User: A tryptophan, one of two on a largely helical patch of Integrase, stands out at the site this antibody Fv faces. What does such a surface want from a binder?

Target: MLPKLAQEIRRDHGRAVADLSPQALRDEVARSHDHAAYALKITYLPTLVAWIKADVAWARGLRSNPTADLWIRRSTTPSLTAADLLAPLGR

Starting design: VH: EVQLVQSGAEVKKPGSSVKVSCKASGGSFSDRFYSWVRQAPGQGLEWMGGILAALDYTNYAQKFQGRVTITADESTSTAYMELSSLRSEDTAVYYCARRPYTLLQYLDSWGQGTLVTVSS VL: NFMLTQPHSVSESPGKTVTISCTRSSGSSGRFIVYWYQQRPGSAPTTVIYRNDERPSGVPDRFSGSIDSSSNSASLTISGLKTEDEADYYCQSFEISTNYLVFGGGTKLTVL

Backbone model:
């Protein structure tokens, strides 16, 4: 999953990640995934993928946003909360 | 609709401190992010920092780190901004403003502003 | 952090159209999301464009916004200029990782 996701990000958001080497992009995708899946407990795959794409490319630094982090960690439905936070940003 | 009412104008001497208050009414307080923005005469808007009281979270623009302290009193729905070691270039109108409860980071409500004049 | 650059001033006659630009300095930032504020003398700013191109309730439809993410630029367009549109206009964006707000330097609009 993660290598294909890195390829999709380069294809679809190349400008946003133009500063990243192929290896750096793969590393960022892995870090983003590990944080979202294991720390934030985002388990619904479509939302997890969307979160990683935003965090690595078009809303870079999302995993570092302290209010997003706190809201998702406090949620009993982390995947739904993450989707609700993304929707206004991504439209 | 939230209303933000700020404390009155102040005249301060160089080297002193000022603390401006911002009372919110008509809406939630603790779970909203309150920012402080200043504007020197004839100049642009400058973001200073803000607070989200429910999370005990503050952040400050780098320029003001070490001189500004932003606090909140949840029981009175009031945010405070204190600026220390005042200089004449700190003469400005100081606004409080609220962000909506989203990651959309804009200011949807503004106080009336507080003029702080720093003169010798 | 990035900077937002606006022209210092623009002027135009009543009934005409003016465009105010806002350019982001960083090429590596994420999606460019912009808000526009109007500030009349002695008053607090008010929002005239929300999230690039949306008007808040009560803002006349002669105010419009646009964004070109590929060039890191946004524009506020005011058509059918009225003398009451004479004000300072600020663009604002943010840094997602820090919750920092970034304002443009402001543009003084004169309606002659």
């Amino acid at each position: 999953m993660l290598p294909k996701l890195a390829q999709e990000i380069r294809r679809d958001h190349g400008r946003a990640v133009a500063d990243l080497s192929p290896q750096a992009l793969r590393d960022e995708v892995a870090r983003s995934h590990d944080h979202a899946a294991y720390a934030l407990k985002i388990t619904y795959l479509p939302t997890l993928v969307a979160w990683i794409k935003a965090d690595v490319a078009w809303a870079r630094g999302l995993r570092s946003n302290p209010t997003a982090d706190l809201w998702i960690r406090r949620s009993t439905t982390p995947s739904l909360t993450a989707a609700d936070l993304l929707a206004p940003l991504g439209r | 609709e939230v209303q933000l009412v700020q404390s009155g104008a102040e005249v301060k001497k160089p080297g002193s401190s000022v603390k401006v208050s911002c009372k919110a009414s008509g809406g939630s307080f603790s779970d909203r992010f309150y920012s402080w923005v200043r504007q020197a005469p004839g100049q642009g808007l400058e973001w200073m920092g803000g607070i989200l009281a429910a999370l005990d979270y503050t952040n400050y623009a780098q320029k003001f780190q070490g001189r500004v302290t932003i606090t909140a009193d949840e029981s009175t729905s009031t945010a405070y901004m204190e600026l220390s070691s005042l200089r004449s270039e700190d003469t400005a109108v100081y606004y409080c403003a609220r962000r909506p409860y989203t990651l959309l980071q804009y200011l949807d409500s503004w106080g009336q502003g507080t003029l702080v004049t720093v003169s010798s | 952090n990035f900077m937002l650059t606006q022209p210092h001033s623009v002027s135009e006659s009543p009934g005409k159209t003016v465009t105010i630009s806002c350019t982001r300095s960083s090429g590596s930032s994420g999606r460019f999301i912009v808000y526009w504020y109007q500030q009349r003398p002695g008053s607090a700013p008010t929002t005239v464009i929300y999230r690039n191109d949306e008007r808040p309730s009560g803002v006349p439809d002669r105010f419009s916004g646009s964004i070109d993410s590929s060039s890191n630029s946004a524009s506020l367009t005011i058509s059918g200029l009225k003398t009451e549109d004479e004000a300072d206009y600020y663009c604002q964006s943010f840094e997602i990782s820090t919750n920092y707000l970034v304002f443009g330097g402001g543009t003084k609009l004169t309606v002659l």

Advisor: Every structure and outcome here is computed, so binding is a model's prediction and never a measurement. Numbering runs sequentially along each chain. Binder residues are labelled heavy or light, and the rest belong to the target. Each variant is compared with the reference, the best design so far.

User: What does D to E at light position 53 do?

Advisor: Predicted affinity falls. Light D53, in CDR-L2, has no lasting target contact, and the variant cannot be placed reliably, so the contacts offer no explanation.

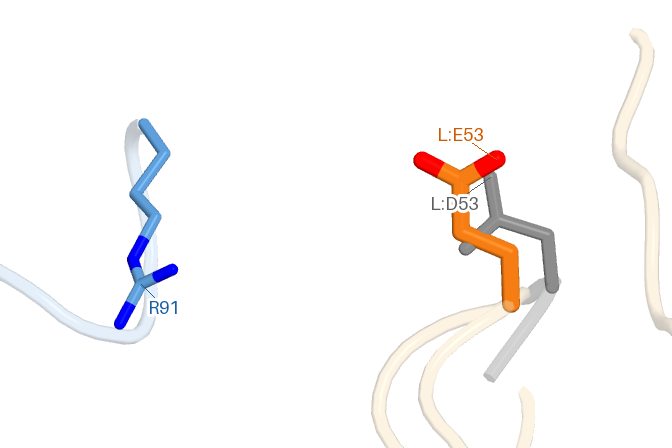
D to E at light position 53 near R91, with the old side chain gray, the new one orange and target residues blue. Here and below, any dashes link polar atoms that lie close in one sampled model; the text goes by what most predictions agree on, which may be fewer bonds.

User: And Y to F at heavy position 101, with S to F at light position 97?

Advisor: The pair is predicted to be very damaging. In the reference, heavy Y101 in CDR-H3 rests on W71, and light S97 in CDR-L3 on G61. The variant's pose is uncertain, and neither substitution can be blamed alone.

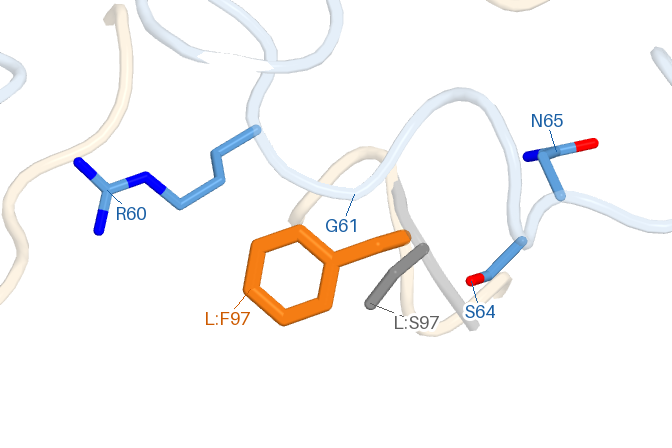
S to F at light position 97, with R60, G61, S64 and N65.

User: What about Q to F at heavy position 105?

Advisor: Predicted affinity rises sharply, and this becomes the reference. Either residue at this CDR-H3 position only grazes N65, but the pose shifts. Heavy D31, L52 and A54 now meet W71, while heavy L103 leaves A68 and light R31 loses hydrogen bonds to the W58 and G90 backbones. The ring may act indirectly, by reseating the loops.

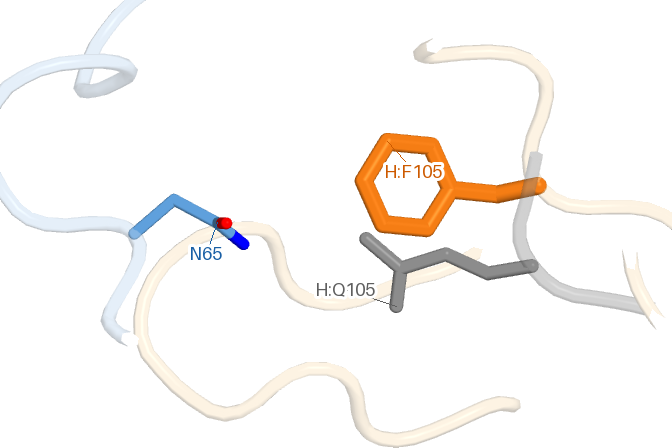
Q to F at heavy position 105, beside N65.

User: How does E to D at light position 95 fare?

Advisor: Computed binding goes down steeply. Light E95 has no persistent target contact, and the variant has no dependable pose. The shorter side chain might disturb CDR-L3, but that is conjecture.

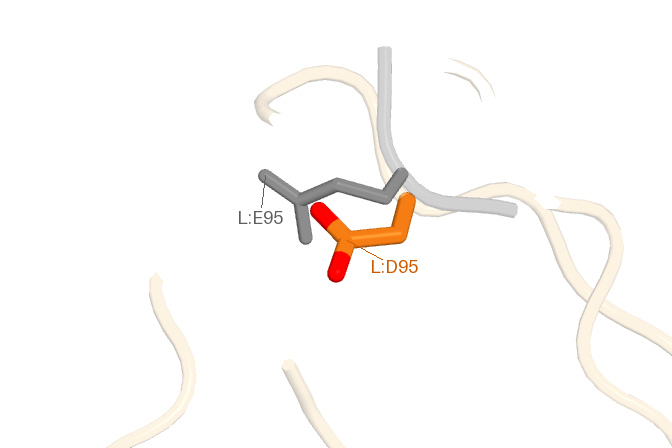
E to D at light position 95, laid onto the earlier pose, with no target residue close enough to draw.

User: What of F to P at heavy position 33, with T to V at heavy position 102?

Advisor: The modelled interface improves, and both are carried forward. Heavy position 33, in CDR-H1, has no stable contact either way. In CDR-H3, heavy T102 lies against L85, whereas valine meets T67. Heavy Y101 trades W71 for P88, heavy L55 gains a backbone hydrogen bond to R74, and heavy L103 loses one with L85. The loops seem to resettle, though the credit cannot be divided.

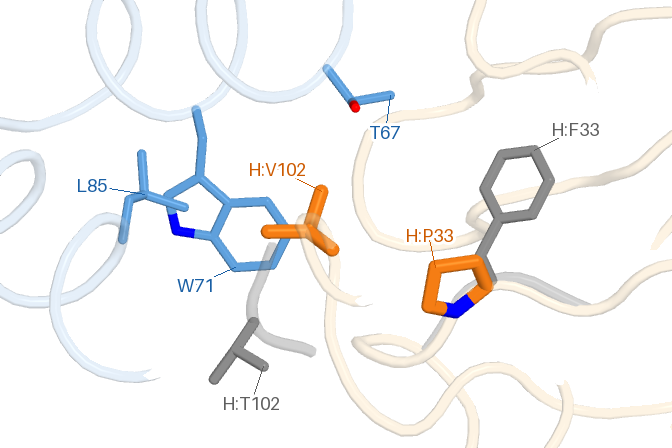
T to V at heavy position 102 and F to P at heavy position 33, with T67, W71 and L85, the old binder laid onto the new pose.

User: And F to L at light position 32?

Advisor: It is predicted to be tolerated, and the reference stays. Neither CDR-L1 residue holds on to the target, and a new contact between light I96 and A59 makes little difference.

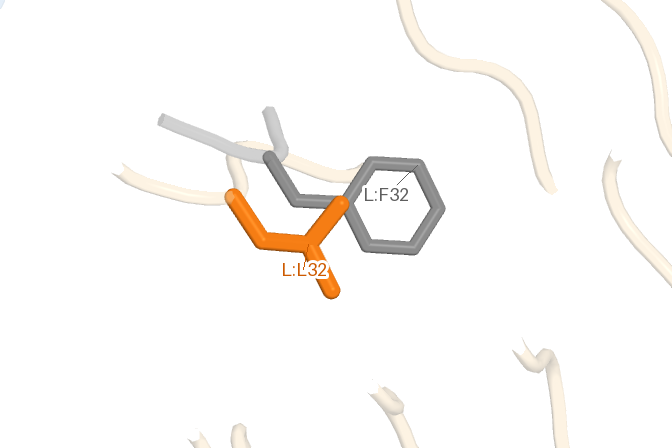
F to L at light position 32, with no target residue in drawing range.

User: What happens with F to S at heavy position 105?

Advisor: The modelled interface deteriorates badly. The faint touch on N65 disappears, heavy V102 leaves T67, and heavy L104 slips from P88 to L89. Since glutamine also does much worse here, the ring plausibly supports the shape of CDR-H3.

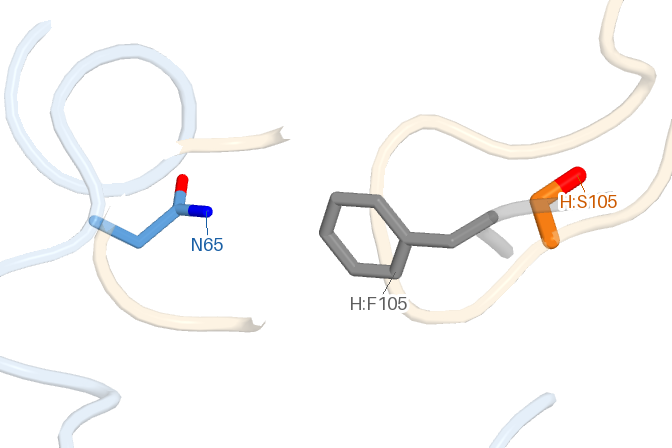
F to S at heavy position 105, beside N65.

User: How about L to F at heavy position 55, with N to D at light position 99?

Advisor: Predicted affinity holds level, so neither is kept. In CDR-H2, phenylalanine retains L70, W71 and R74, but loses T67 and the backbone hydrogen bond to R74. In CDR-L3, aspartate preserves the hydrogen bonds to N65 and T67 and adds P66. Gains elsewhere, including heavy Y57 against L70, bring no net benefit.

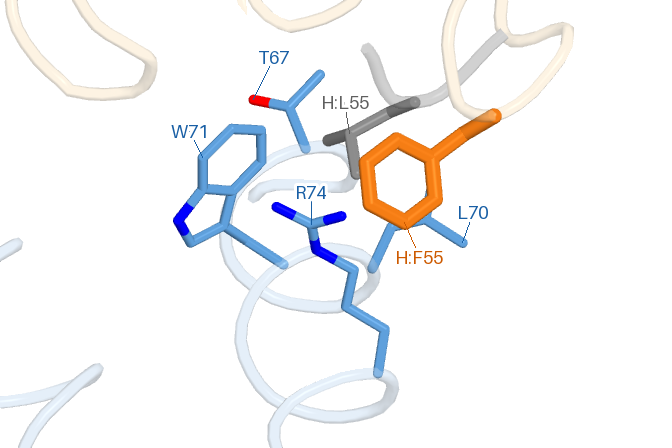
L to F at heavy position 55, with T67, L70, W71 and R74.

User: And F to N at heavy position 105, with I to E at light position 96?

Advisor: Computed binding goes far down. In the reference, heavy F105 brushes N65, while light I96 sits against G61 and L62 and hydrogen bonds to N65 through its backbone. The variant has no trustworthy pose. Making either nonpolar side chain polar could be responsible.

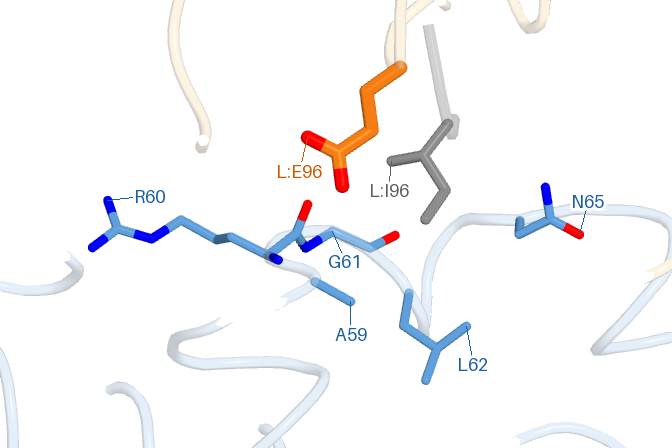
I to E at light position 96, laid onto the earlier pose, near G61, L62 and N65.

User: What does L to I at heavy position 103 do?

Advisor: Computed binding is about unchanged, and leucine stays. Isoleucine keeps this CDR-H3 position against L62, L85 and L89, although its A68 contact goes, as does the hydrogen bond from heavy L55 to R74. The leucine cluster appears to accept either shape.

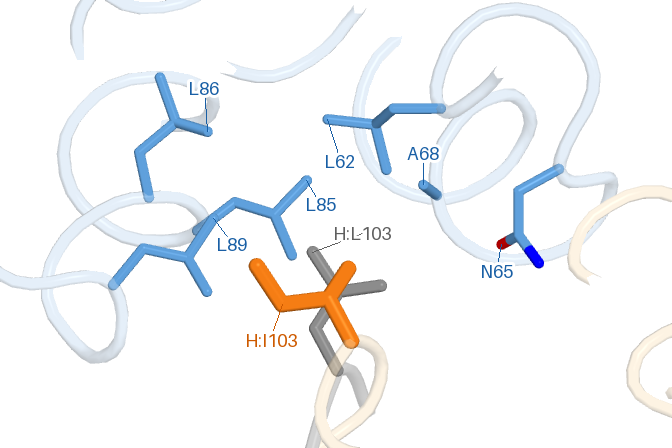
L to I at heavy position 103, with L62, A68, L85 and L89.

User: What about I to S at light position 96?

Advisor: This is predicted to be damaging. Serine keeps the G61 contact and the backbone bond to N65, and adds a hydrogen bond to the G61 backbone. However, it loses L62, and light R31 leaves W58. The added bond apparently cannot repay the lost packing.

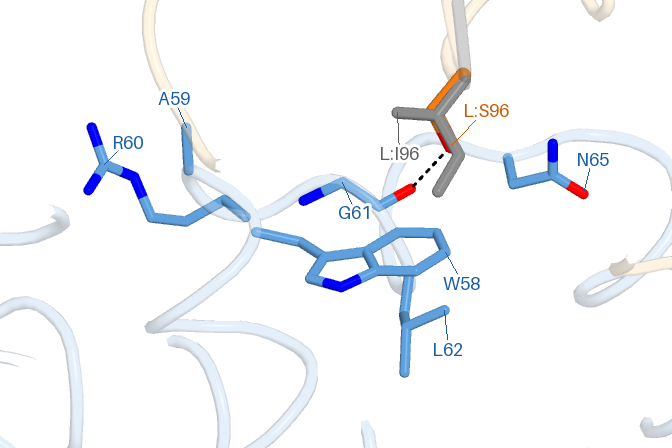
I to S at light position 96, with W58, G61, L62 and N65.

User: And A to K at heavy position 54?

Advisor: The modelled interface is about as good, so alanine remains. Heavy A54 skims R74, whereas lysine lies against W71. This part of CDR-H2 seems to have room for a longer side chain without rewarding it.

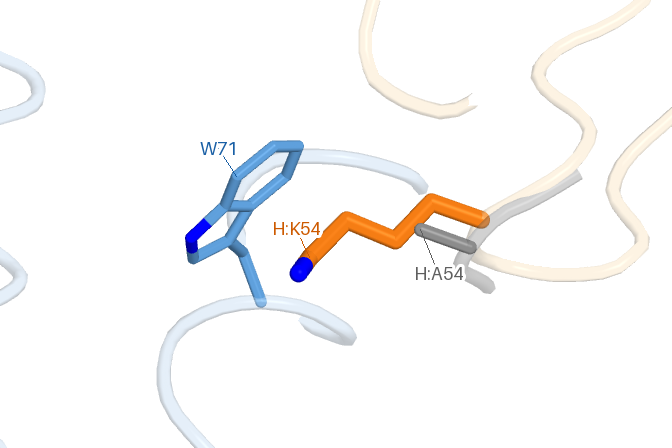
A to K at heavy position 54, beside W71.

User: How does I to N at light position 96 compare?

Advisor: Predicted affinity falls. Asparagine hydrogen bonds to S64, N65 and the G61 backbone, but gives up packing against G61 and L62. Heavy L55, V102 and L104 also lose packing with R74, T67 and P88, respectively. Again, polar bonds seem a poor exchange for nonpolar fit.

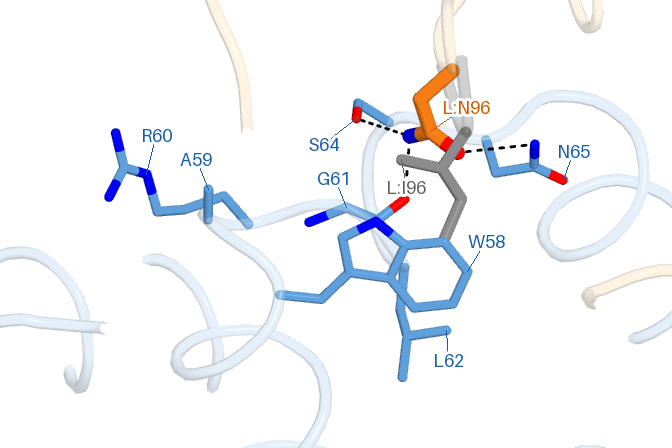
I to N at light position 96, with G61, L62, S64 and N65.

User: What happens with Y to G at heavy position 101?

Advisor: It is predicted to be advantageous and joins the reference. Tyrosine touches L85 and P88 and hydrogen bonds to the D84 backbone, and glycine keeps none of this. Heavy V102 gains A68, while heavy L55 loses its bond to R74. Contacts hardly explain the gain, though glycine may let CDR-H3 settle with less strain.

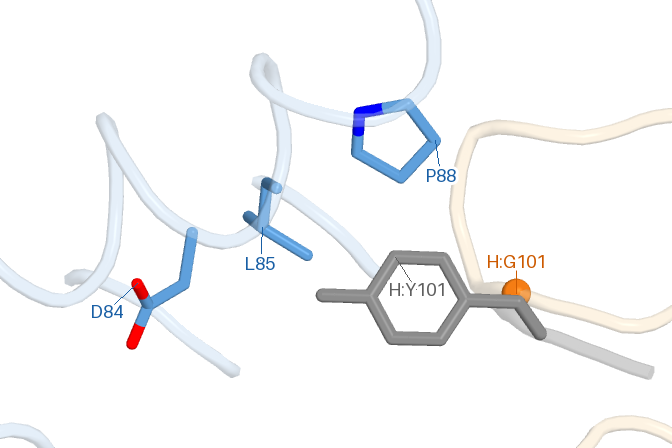
Y to G at heavy position 101, with D84, L85 and P88.

User: And R to Y at light position 31?

Advisor: Computed binding goes down. Both CDR-L1 residues lean on W58, so the contacts leave the preference for arginine unexplained.

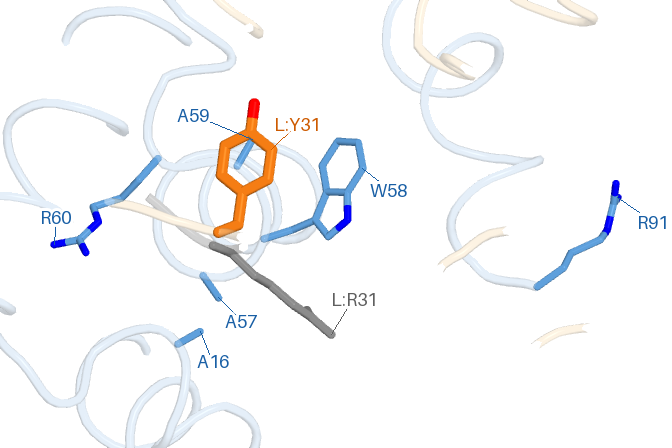
R to Y at light position 31, with A57, W58, R60 and R91.

User: What about I to L at light position 96?

Advisor: The modelled interface deteriorates. Leucine keeps G61, L62 and N65, including the backbone bond, and even adds A59. Taken with serine and asparagine, this suggests that isoleucine's branching near the backbone matters alongside its nonpolar character.

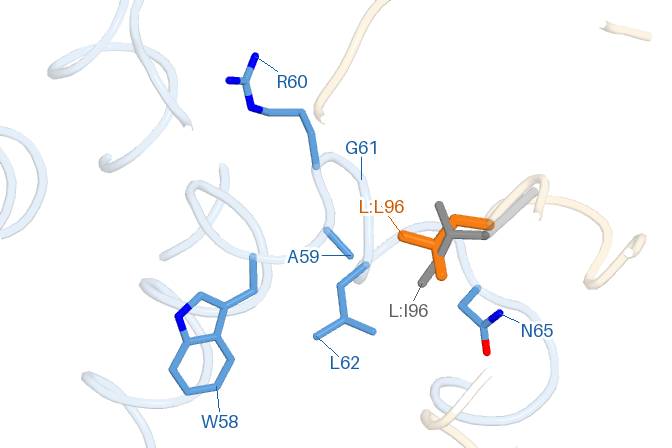
I to L at light position 96, with A59, G61, L62 and N65.

User: How does I to Y at light position 33 fare?

Advisor: Predicted affinity scarcely moves, and the reference stands. Isoleucine in CDR-L1 touches W58 and A59, while tyrosine keeps W58 and hydrogen bonds to its backbone. Light R31 moves from W58 to A16, light I96 gains A59, and heavy V102 loses A68. These changes appear to cancel.

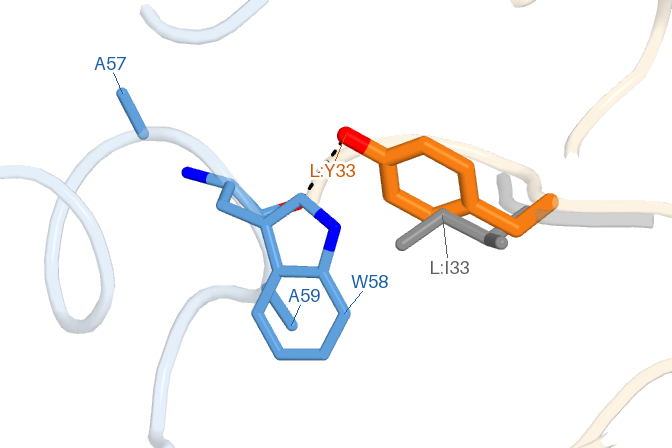
I to Y at light position 33, with A57, W58 and A59.

User: Which design ranks highest overall?

Advisor: The one carrying heavy P33, G101, V102 and F105 with the starting light chain. Its predicted binding is far better than the start's, and its interface is modelled with confidence.

Final design: VH: EVQLVQSGAEVKKPGSSVKVSCKASGGSFSDRPYSWVRQAPGQGLEWMGGILAALDYTNYAQKFQGRVTITADESTSTAYMELSSLRSEDTAVYYCARRPGVLLFYLDSWGQGTLVTVSS VL: NFMLTQPHSVSESPGKTVTISCTRSSGSSGRFIVYWYQQRPGSAPTTVIYRNDERPSGVPDRFSGSIDSSSNSASLTISGLKTEDEADYYCQSFEISTNYLVFGGGTKLTVL

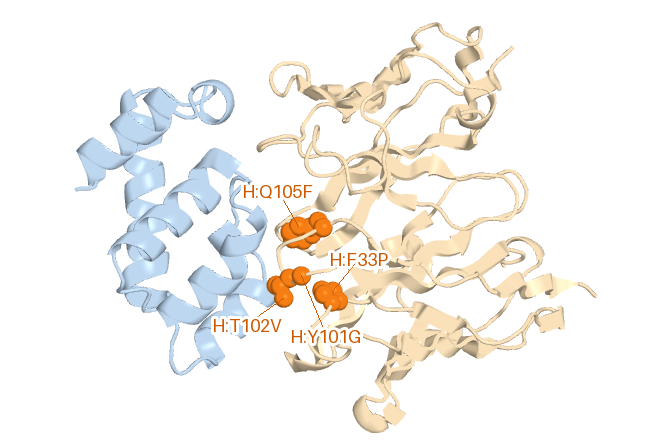
The whole final complex, target pale blue and binder pale orange, with side chains that differ from the start as orange spheres.

User: So what does this target want?

Advisor: The predictions favor mostly nonpolar packing. Heavy L52, A54, L55 and Y57 cover the helix from P66 to R74, with heavy D31 also against W71. Aliphatic heavy V102, L103 and L104 span T67, A68, P88 and the leucine cluster. Heavy position 105 does best with phenylalanine, which in the final model joins light R31 and I33 on W58, and glycine is preferred to tyrosine at heavy position 101. Light position 96 calls for isoleucine against G61 and L62. Hydrogen bonds from light N99 to N65 and T67, and from light R51 to the P88 backbone, add polar anchors.

The predictions disfavor polar side chains at heavy position 105, serine, asparagine or even leucine at light position 96, and tyrosine at light position 31. They also argue against swapping one acid for the other at light D53 or E95, although neither makes a steady contact with the target.